# Interface edits in a minibinder against a VapC family toxin

The starting design was a 63-residue minibinder modelled against a type II toxin-antitoxin system VapC family toxin from Cyanophyceae.

Target sequence: MSIITKLELIVGCRNKQELDSLDKFLRQFSIIQLNAQISLKAEQLMGSYYLSHGLLIPDALIAATAIENQIPLLSKNQRDYRFISELNLLKYP

Starting binder sequence: QPPADRILIVFPRGRRRRSVRDVIRSFARDLAEQLEELRKEDPEAAEAVEGFVRLARAFLRSQ

The predicted pose of the binder on its target:
């Protein structure tokens, strides 16, 4: 799971109790942090896809995380990622 | 052991008025329903999704 996905879930929390519950759940997973290579890749993706496809900054960082770690991405939001040719986007039935 | 490093899972985006538990429950249910089809296309990804669903269900029962 990307650190960006964790941050997006945190923003969805409405109070401290929900945040604590989320933290307890997420401790069961590896959280992939950002690094310089990921941020440079995200910059490249924004340059390539922002004007043509409206690529959002969080999506660029998530896609860059998957690309740089050489792992596939699983997302229900296929249209947010399917135009990124470097990304191994799993089909979501 | 969680298979977290084999795939990058992204939760559905949205700032709806849903609790974190409801988001986790709904996503785990959706993934479980799709698991058989995913297993046909990518057995390794299906294994990782099974691990996620198992951990999510255990977490939801702990309340």
């Amino acid at each position: 799971m990307s650190i960006i996905t964790k941050l997006e879930l945190i923003v969805g929390c409405r109070n401290k109790q929900e945040l604590d519950s989320l933290d307890k759940f997420l401790r069961q997973f590896s959280i992939i942090q950002l690094n310089a290579q990921i941020s440079l890749k995200a910059e490249q993706l924004m340059g390539s896809y922002y004007l043509s496809h409206g690529l959002l900054i969080p999506d660029a960082l998530i896609a860059a995380t998957a690309i740089e770690n050489q792992i596939p991405l699983l997302s229900k939001n296929q249209r947010d990622y399917r135009f990124i040719s470097e990304l191994n986007l799993l089909k979501y039935p | 052991q969680p298979p977290a490093d084999r795939i990058l899972i992204v939760f559905p985006r949205g700032r709806r008025r849903r609790s974190v538990r409801d988001v986790i429950r709904s996503f785990a249910r959706d993934l479980a329903e799709q698991l058989e089809e995913l297993r046909k296309e990518d057995p390794e990804a299906a294994e990782a999704v099974e691990g996620f669903v198992r951990l999510a269900r255990a977490f939801l029962r702990s309340q």

A short binder strand, carrying Leu8 and Val10, formed backbone hydrogen bonds with target Pro72 and Leu74. In the next loop, binder Arg13 made salt bridges with target Glu8, Asp59 and Asp80. The binder's first helix ran from target Leu22 past Lys76 to the C-terminal tail, while its second lay against target Phe25 and Phe29.

All structures and outcomes here were computed, and none was confirmed by experiment. Each mutant was compared with the parent, the best design at that point.

## The target's tail and the paired strands

E41Q changed a first-helix glutamate that rested against target Lys91. The result was a predicted gain, and the mutant became the parent. Gln41 touched target Leu90 as well as Lys91 and hydrogen-bonded to the Lys91 backbone. An amide can donate a hydrogen bond where a carboxylate cannot, which may explain the advantage.

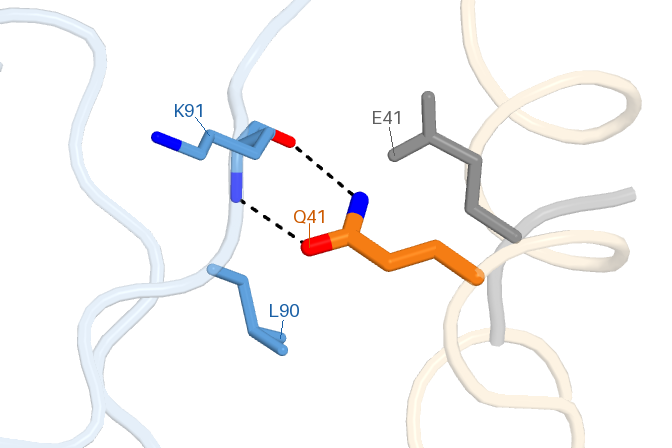
E41Q beside target Leu90 and Lys91, with the old side chain gray, the new one orange and target residues blue. Only one of the repeated predictions is pictured each time, with dashes for its possible hydrogen bonds; the text counts only contacts that most of the models share.

I7K/L8Q replaced two hydrophobic residues: Ile7, which touched target Pro72, Leu74 and Leu90, and Leu8, which occupied a pocket lined by target Met1, Ser2, Ile62, Thr65, Ala66, Ile71 and Leu73. The modelled interface deteriorated sharply. The binder could not be placed reliably, so its new contacts were unknown. Lost packing was a plausible cause, but neither edit could be singled out.

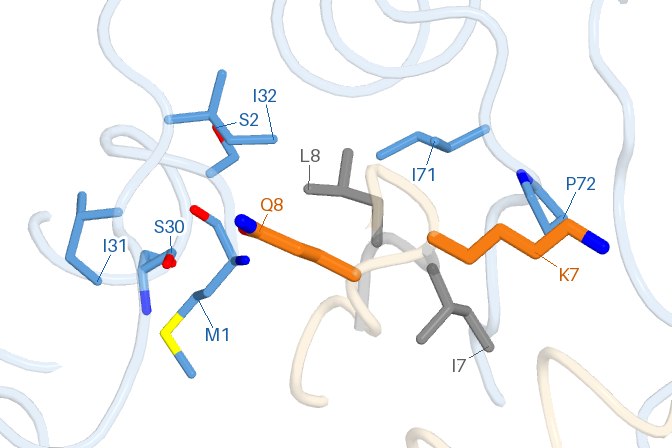
I7K/L8Q laid onto the parent's pose, near target Met1, Ser2, Ile71 and Pro72.

D5S/L8A shortened the same pocket residue and altered a loop aspartate that grazed target Ser30 and Ile71. A predicted loss followed. Ser5 remained peripheral, while Ala8 kept the backbone pairing but packed against only target Ile71 and Leu73. Vacating much of the pocket with nothing in return was the likelier cause.

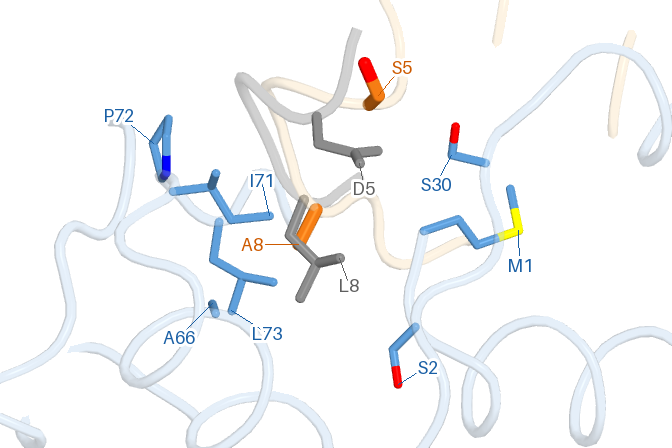
D5S/L8A with target Ser30, Ala66, Ile71 and Leu73.

L38F/L55I edited both helices, where Leu38 touched target Leu90 and Leu55 touched target Gln28 and Phe29. The modelled interface improved, and both edits were carried forward. Phe38 spanned target Leu74, Leu90 and Tyr92, whereas Ile55 kept the same partners. Binder Ile9 and Leu31 also gained contact with target Leu74, and binder Phe27 with target Lys76. The larger ring probably filled the space between the target's strand and tail, although it was not tested alone.

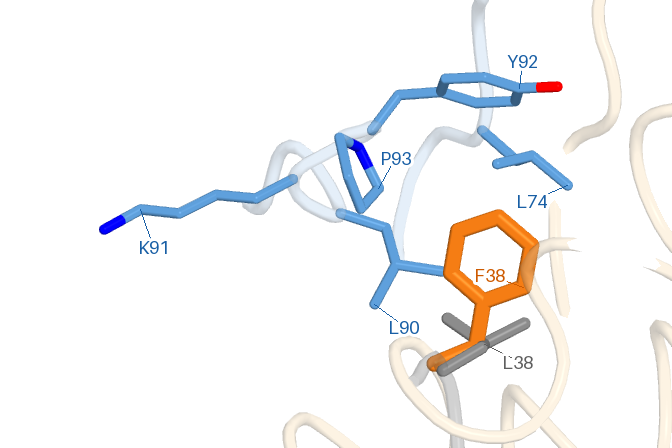
L38F among target Leu74, Leu90 and Tyr92.

L8I/F38L exchanged the pocket leucine for its isomer and removed the ring lying against target Leu74, Leu90 and Tyr92. The predicted loss was large. Ile8 reached target Ile32 but lost Met1, Ser2 and Ile62, and Leu38 retained only target Leu90. Branching near the backbone may have suited the pocket poorly, but either edit could have been responsible.

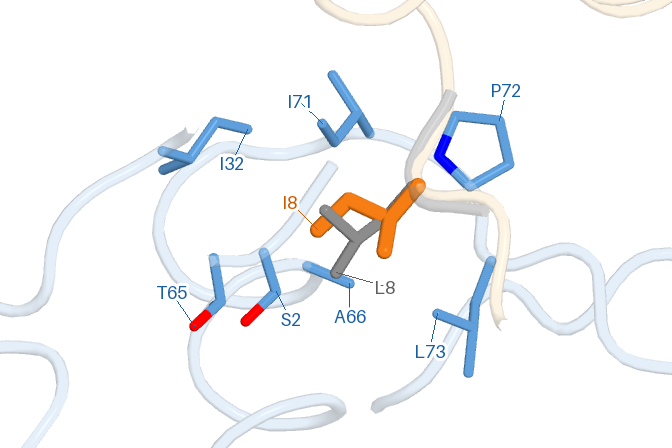
L8I with target Ser2, Ile32, Thr65, Ala66 and Ile71.

V10Q put an amide in place of a strand valine that contacted target Leu73 and Ser75. The modelled interface was essentially unchanged, and the parent was kept. Gln10 hydrogen-bonded to target Ser75, Asn77 and Tyr81, while binder Arg13 lost its salt bridge to target Asp80. That loss, or the cost of stripping water from the amide, may have offset the new bonds.

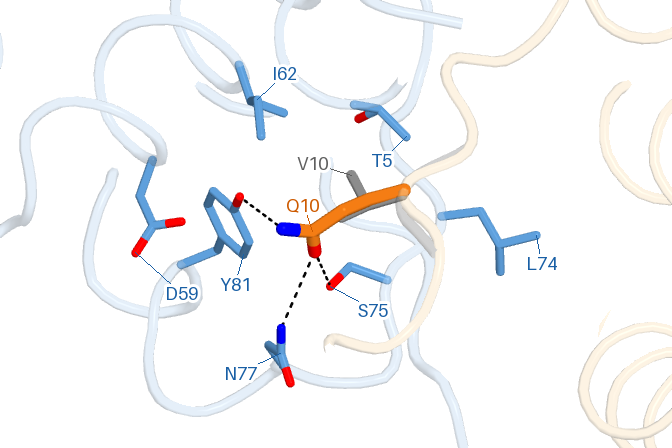
V10Q with target Ile62, Ser75, Asn77 and Tyr81.

F38L/Q41E restored two starting residues, replacing the ring on target Leu74, Leu90 and Tyr92 and the amide bonded to target Lys91. The modelled interface deteriorated greatly. Neither Leu38 nor Glu41 held a steady contact, suggesting that the ring and amide had together secured this end of the helix to the target's tail.

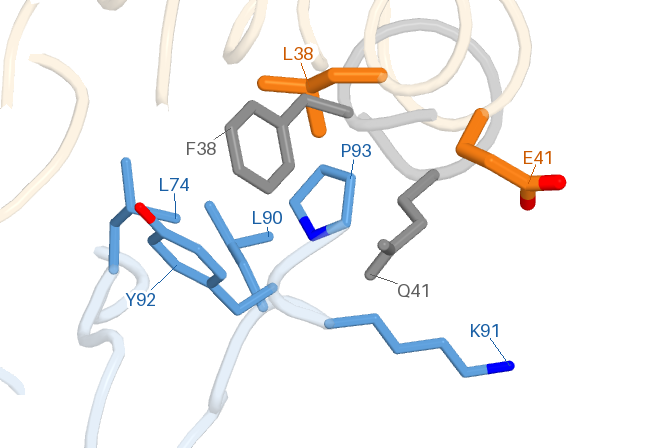
F38L/Q41E near target Leu74, Leu90, Lys91 and Tyr92.

R6E/F38Y reversed a loop charge that brushed target Ile71 and Pro72, and added a hydroxyl to the ring between the target's strand and tail. This brought a large predicted loss. Glu6 stayed marginal, but Tyr38 left the hydrophobic patch, instead touching target Pro93 and hydrogen-bonding to the Lys91 backbone. The patch may have been unable to accommodate a hydroxyl, though the charge reversal could also have contributed.

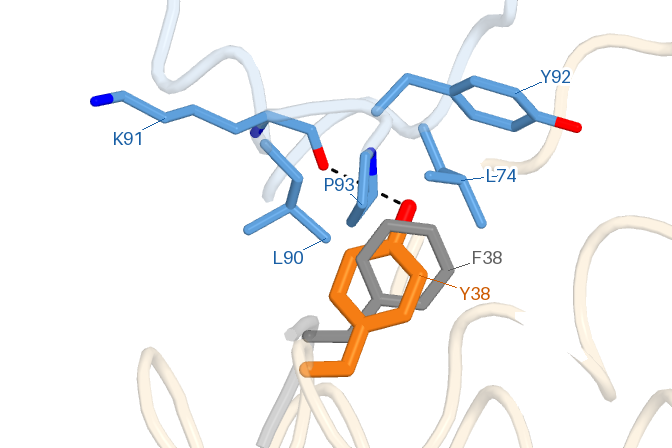
F38Y with target Leu74 and Leu90 through Pro93.

## The binder's central loop and the target's N-terminus

P12Q replaced a loop proline that lay against target Lys76. The modelled interface deteriorated. Gln12 only skimmed target Asn77, and two nearby links disappeared: the salt bridge from binder Arg13 to target Asp80, and a backbone hydrogen bond between binder Arg17 and target Arg14. Proline's rigidity probably helped to position the loop.

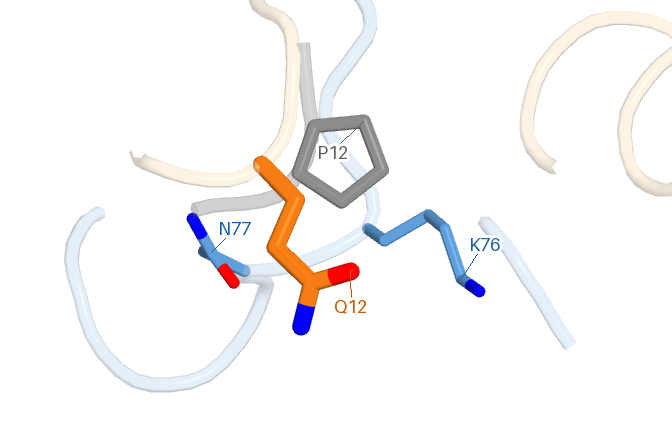
P12Q beside target Lys76 and Asn77.

L8E/V20I substituted an acid for the leucine in the pocket by target Met1 and Ser2, and enlarged a first-helix valine touching target Leu22. The pair gave a predicted gain and entered the parent. Binder Glu8 gave up packing against target Thr65, Ala66 and Ile71, but kept the strand pairing and hydrogen-bonded to target Thr5 and the Ser2 backbone. Ile20 added contact with target Glu18.

The pocket thus appeared to have a polar rim that could satisfy a carboxylate while the rest of the side chain stayed packed. The shares of the two edits were not separated.

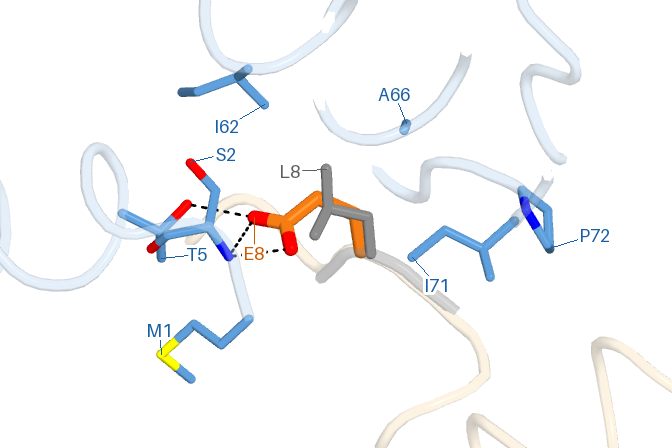
L8E with target Met1, Ser2, Thr5 and Ile62.

D30E lengthened a first-helix acid that formed a salt bridge with target Lys76. The prediction hardly moved, and the edit was not retained. Glu30 made the same bridge, so either length apparently sufficed to meet the flexible lysine.

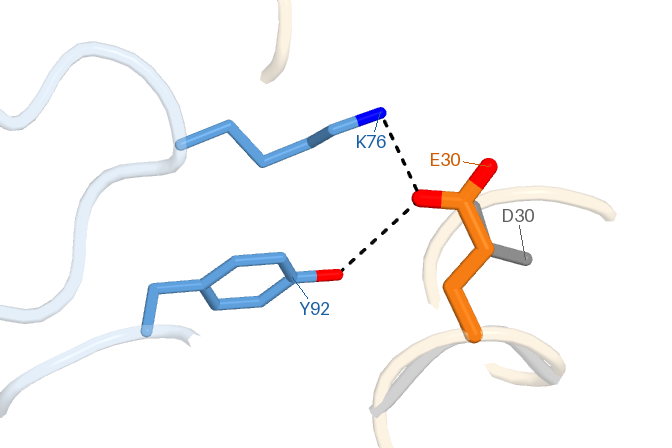
D30E near target Lys76 and Tyr92.

G14P changed a loop glycine that had no steady target contact. The outcome was a predicted loss. Pro14 made only glancing contact with target Gly12, and the contacts did not explain the result. Proline may have excluded a backbone shape open to glycine.

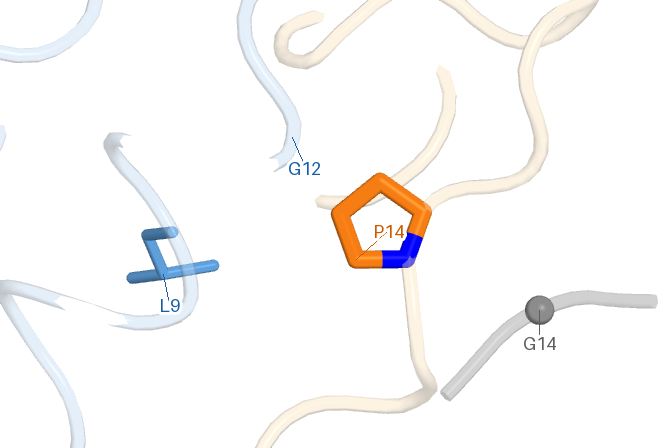
G14P near target Leu9 and Gly12, with the parent laid onto the mutant's pose.

## The helical faces and the flanks of the strand

E37L removed the charge from a first-helix residue lying against target Pro93. The modelled interface held level, leaving the parent in place. Leu37 touched the same proline, suggesting that a hydrophobic side chain had little more to reach at this edge.

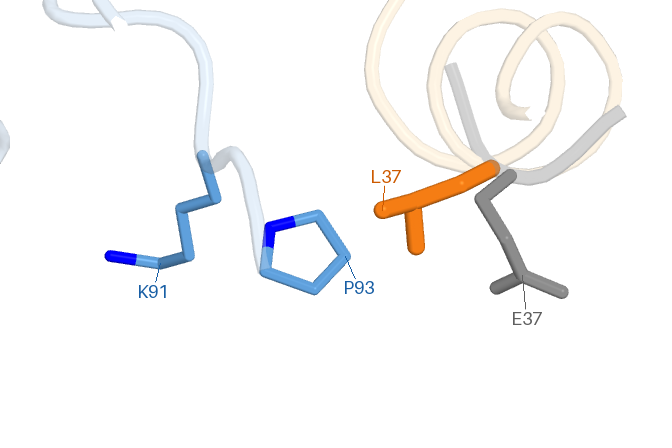
E37L beside target Lys91 and Pro93.

I9R/G14P combined the same glycine edit with replacement of a strand isoleucine that rested on target Leu74. The modelled interface deteriorated severely. Pro14 now packed against target Leu9 and Gly12, but Arg9 made only faint contacts, and binder Val10, Phe27 and Phe38 lost target Leu73, Lys76 and Leu90, respectively. Since G14P alone cost less, the long, charged arginine probably disrupted the packing around target Leu74.

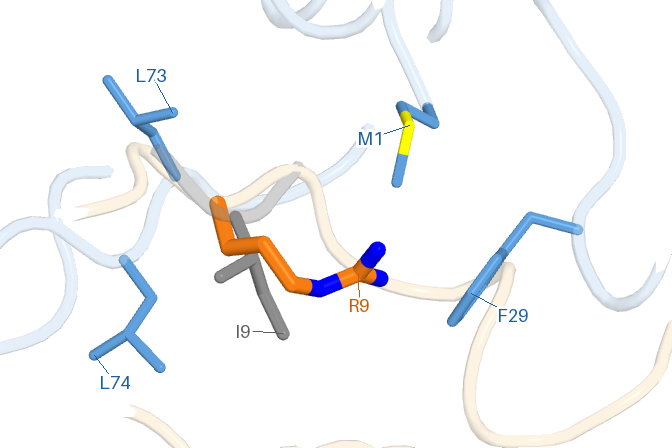
I9R with target Met1, Phe29, Leu73 and Leu74.

I7V/D30E trimmed the isoleucine on target Pro72 and Leu74 and again extended the acid paired with target Lys76. A predicted loss resulted. Glu30 kept its bridge, while Val7 traded target Leu74 for Leu90, which binder Phe38 no longer touched. Because D30E alone had been neutral, the shorter reach of valine was the likely cause.

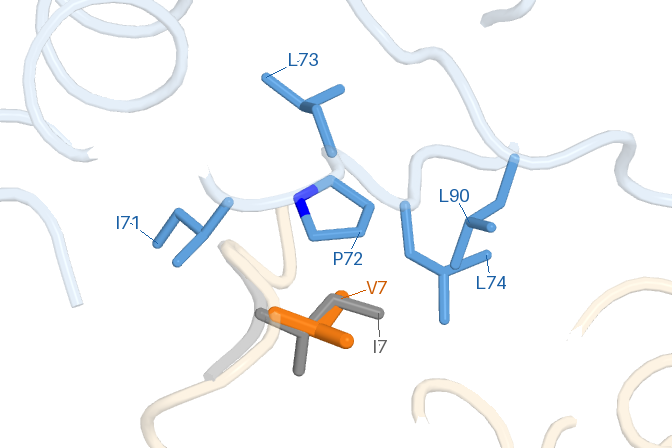
I7V with target Pro72, Leu74 and Leu90.

S19T/Q34Y altered a loop serine on the fringe of target Arg14 and Glu18, and a first-helix glutamine against target Tyr92 and Pro93. There was no appreciable predicted change, and neither edit was kept. Both new residues had the same partners as before, so the added bulk seemingly found little new surface.

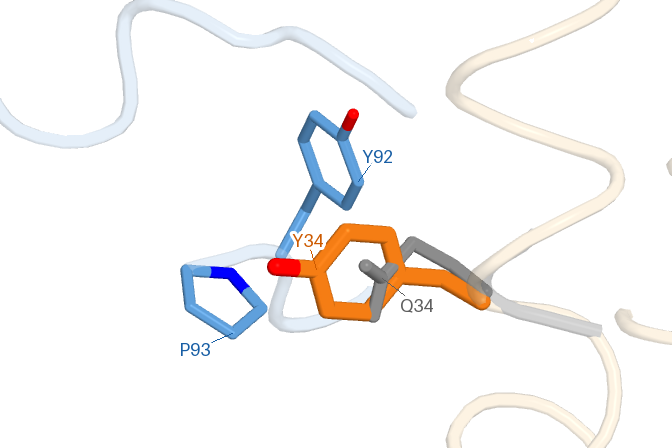
Q34Y beside target Tyr92 and Pro93.

F52M replaced a second-helix ring that contacted target Phe25 and Phe29. The modelled interface deteriorated. Met52 touched only target Phe29, suggesting that a slender, flexible side chain covered this aromatic pair less well than a ring did.

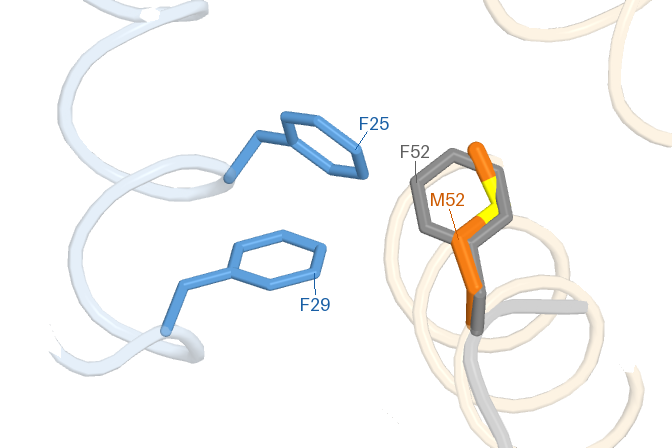
F52M with target Phe25 and Phe29.

## The whole interface

The best design carried L8E/V20I/L38F/E41Q/L55I. It showed a large predicted gain over the start, and its interface was modelled with confidence.

Final binder sequence: QPPADRIEIVFPRGRRRRSIRDVIRSFARDLAEQLEEFRKQDPEAAEAVEGFVRIARAFLRSQ

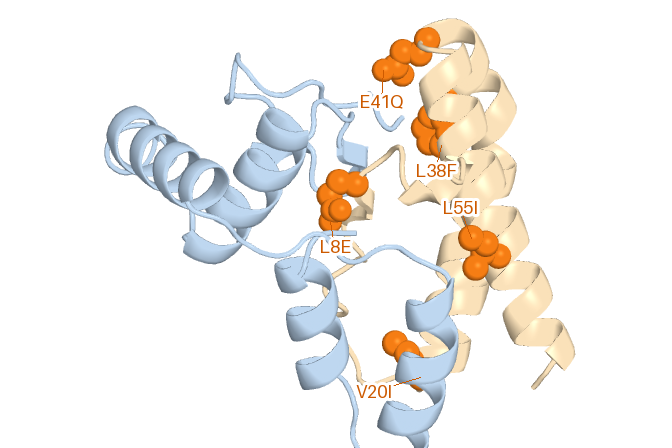
The final complex, with the target pale blue, the binder pale orange and side chains that differ from the start as orange spheres.

The predictions favored a binder strand paired with target Pro72 and Leu74, with hydrophobic side chains (binder Ile7, Ile9, Leu31 and Phe38) gathered around that leucine. At the target's tail, they favored phenylalanine at binder position 38 and a hydrogen-bonding amide at 41. At position 8, leucine filled the pocket, but the best design used a glutamate that reached its polar rim. The support for Glu8 and Phe38 came only from paired edits. Elsewhere, the models preferred an aromatic residue at 52 against target Phe25 and Phe29, and a binder loop with proline at 12 and glycine at 14.

The changes tried at binder positions 10, 19, 30, 34 and 37 made little difference, even when they added hydrogen bonds. The predictions argued against valine at 7, arginine at 9, glutamine at 12, proline at 14 and methionine at 52. With less certainty, because the edits were never separated, they also disfavored lysine at 7, alanine, isoleucine or glutamine at 8, and leucine or tyrosine at 38.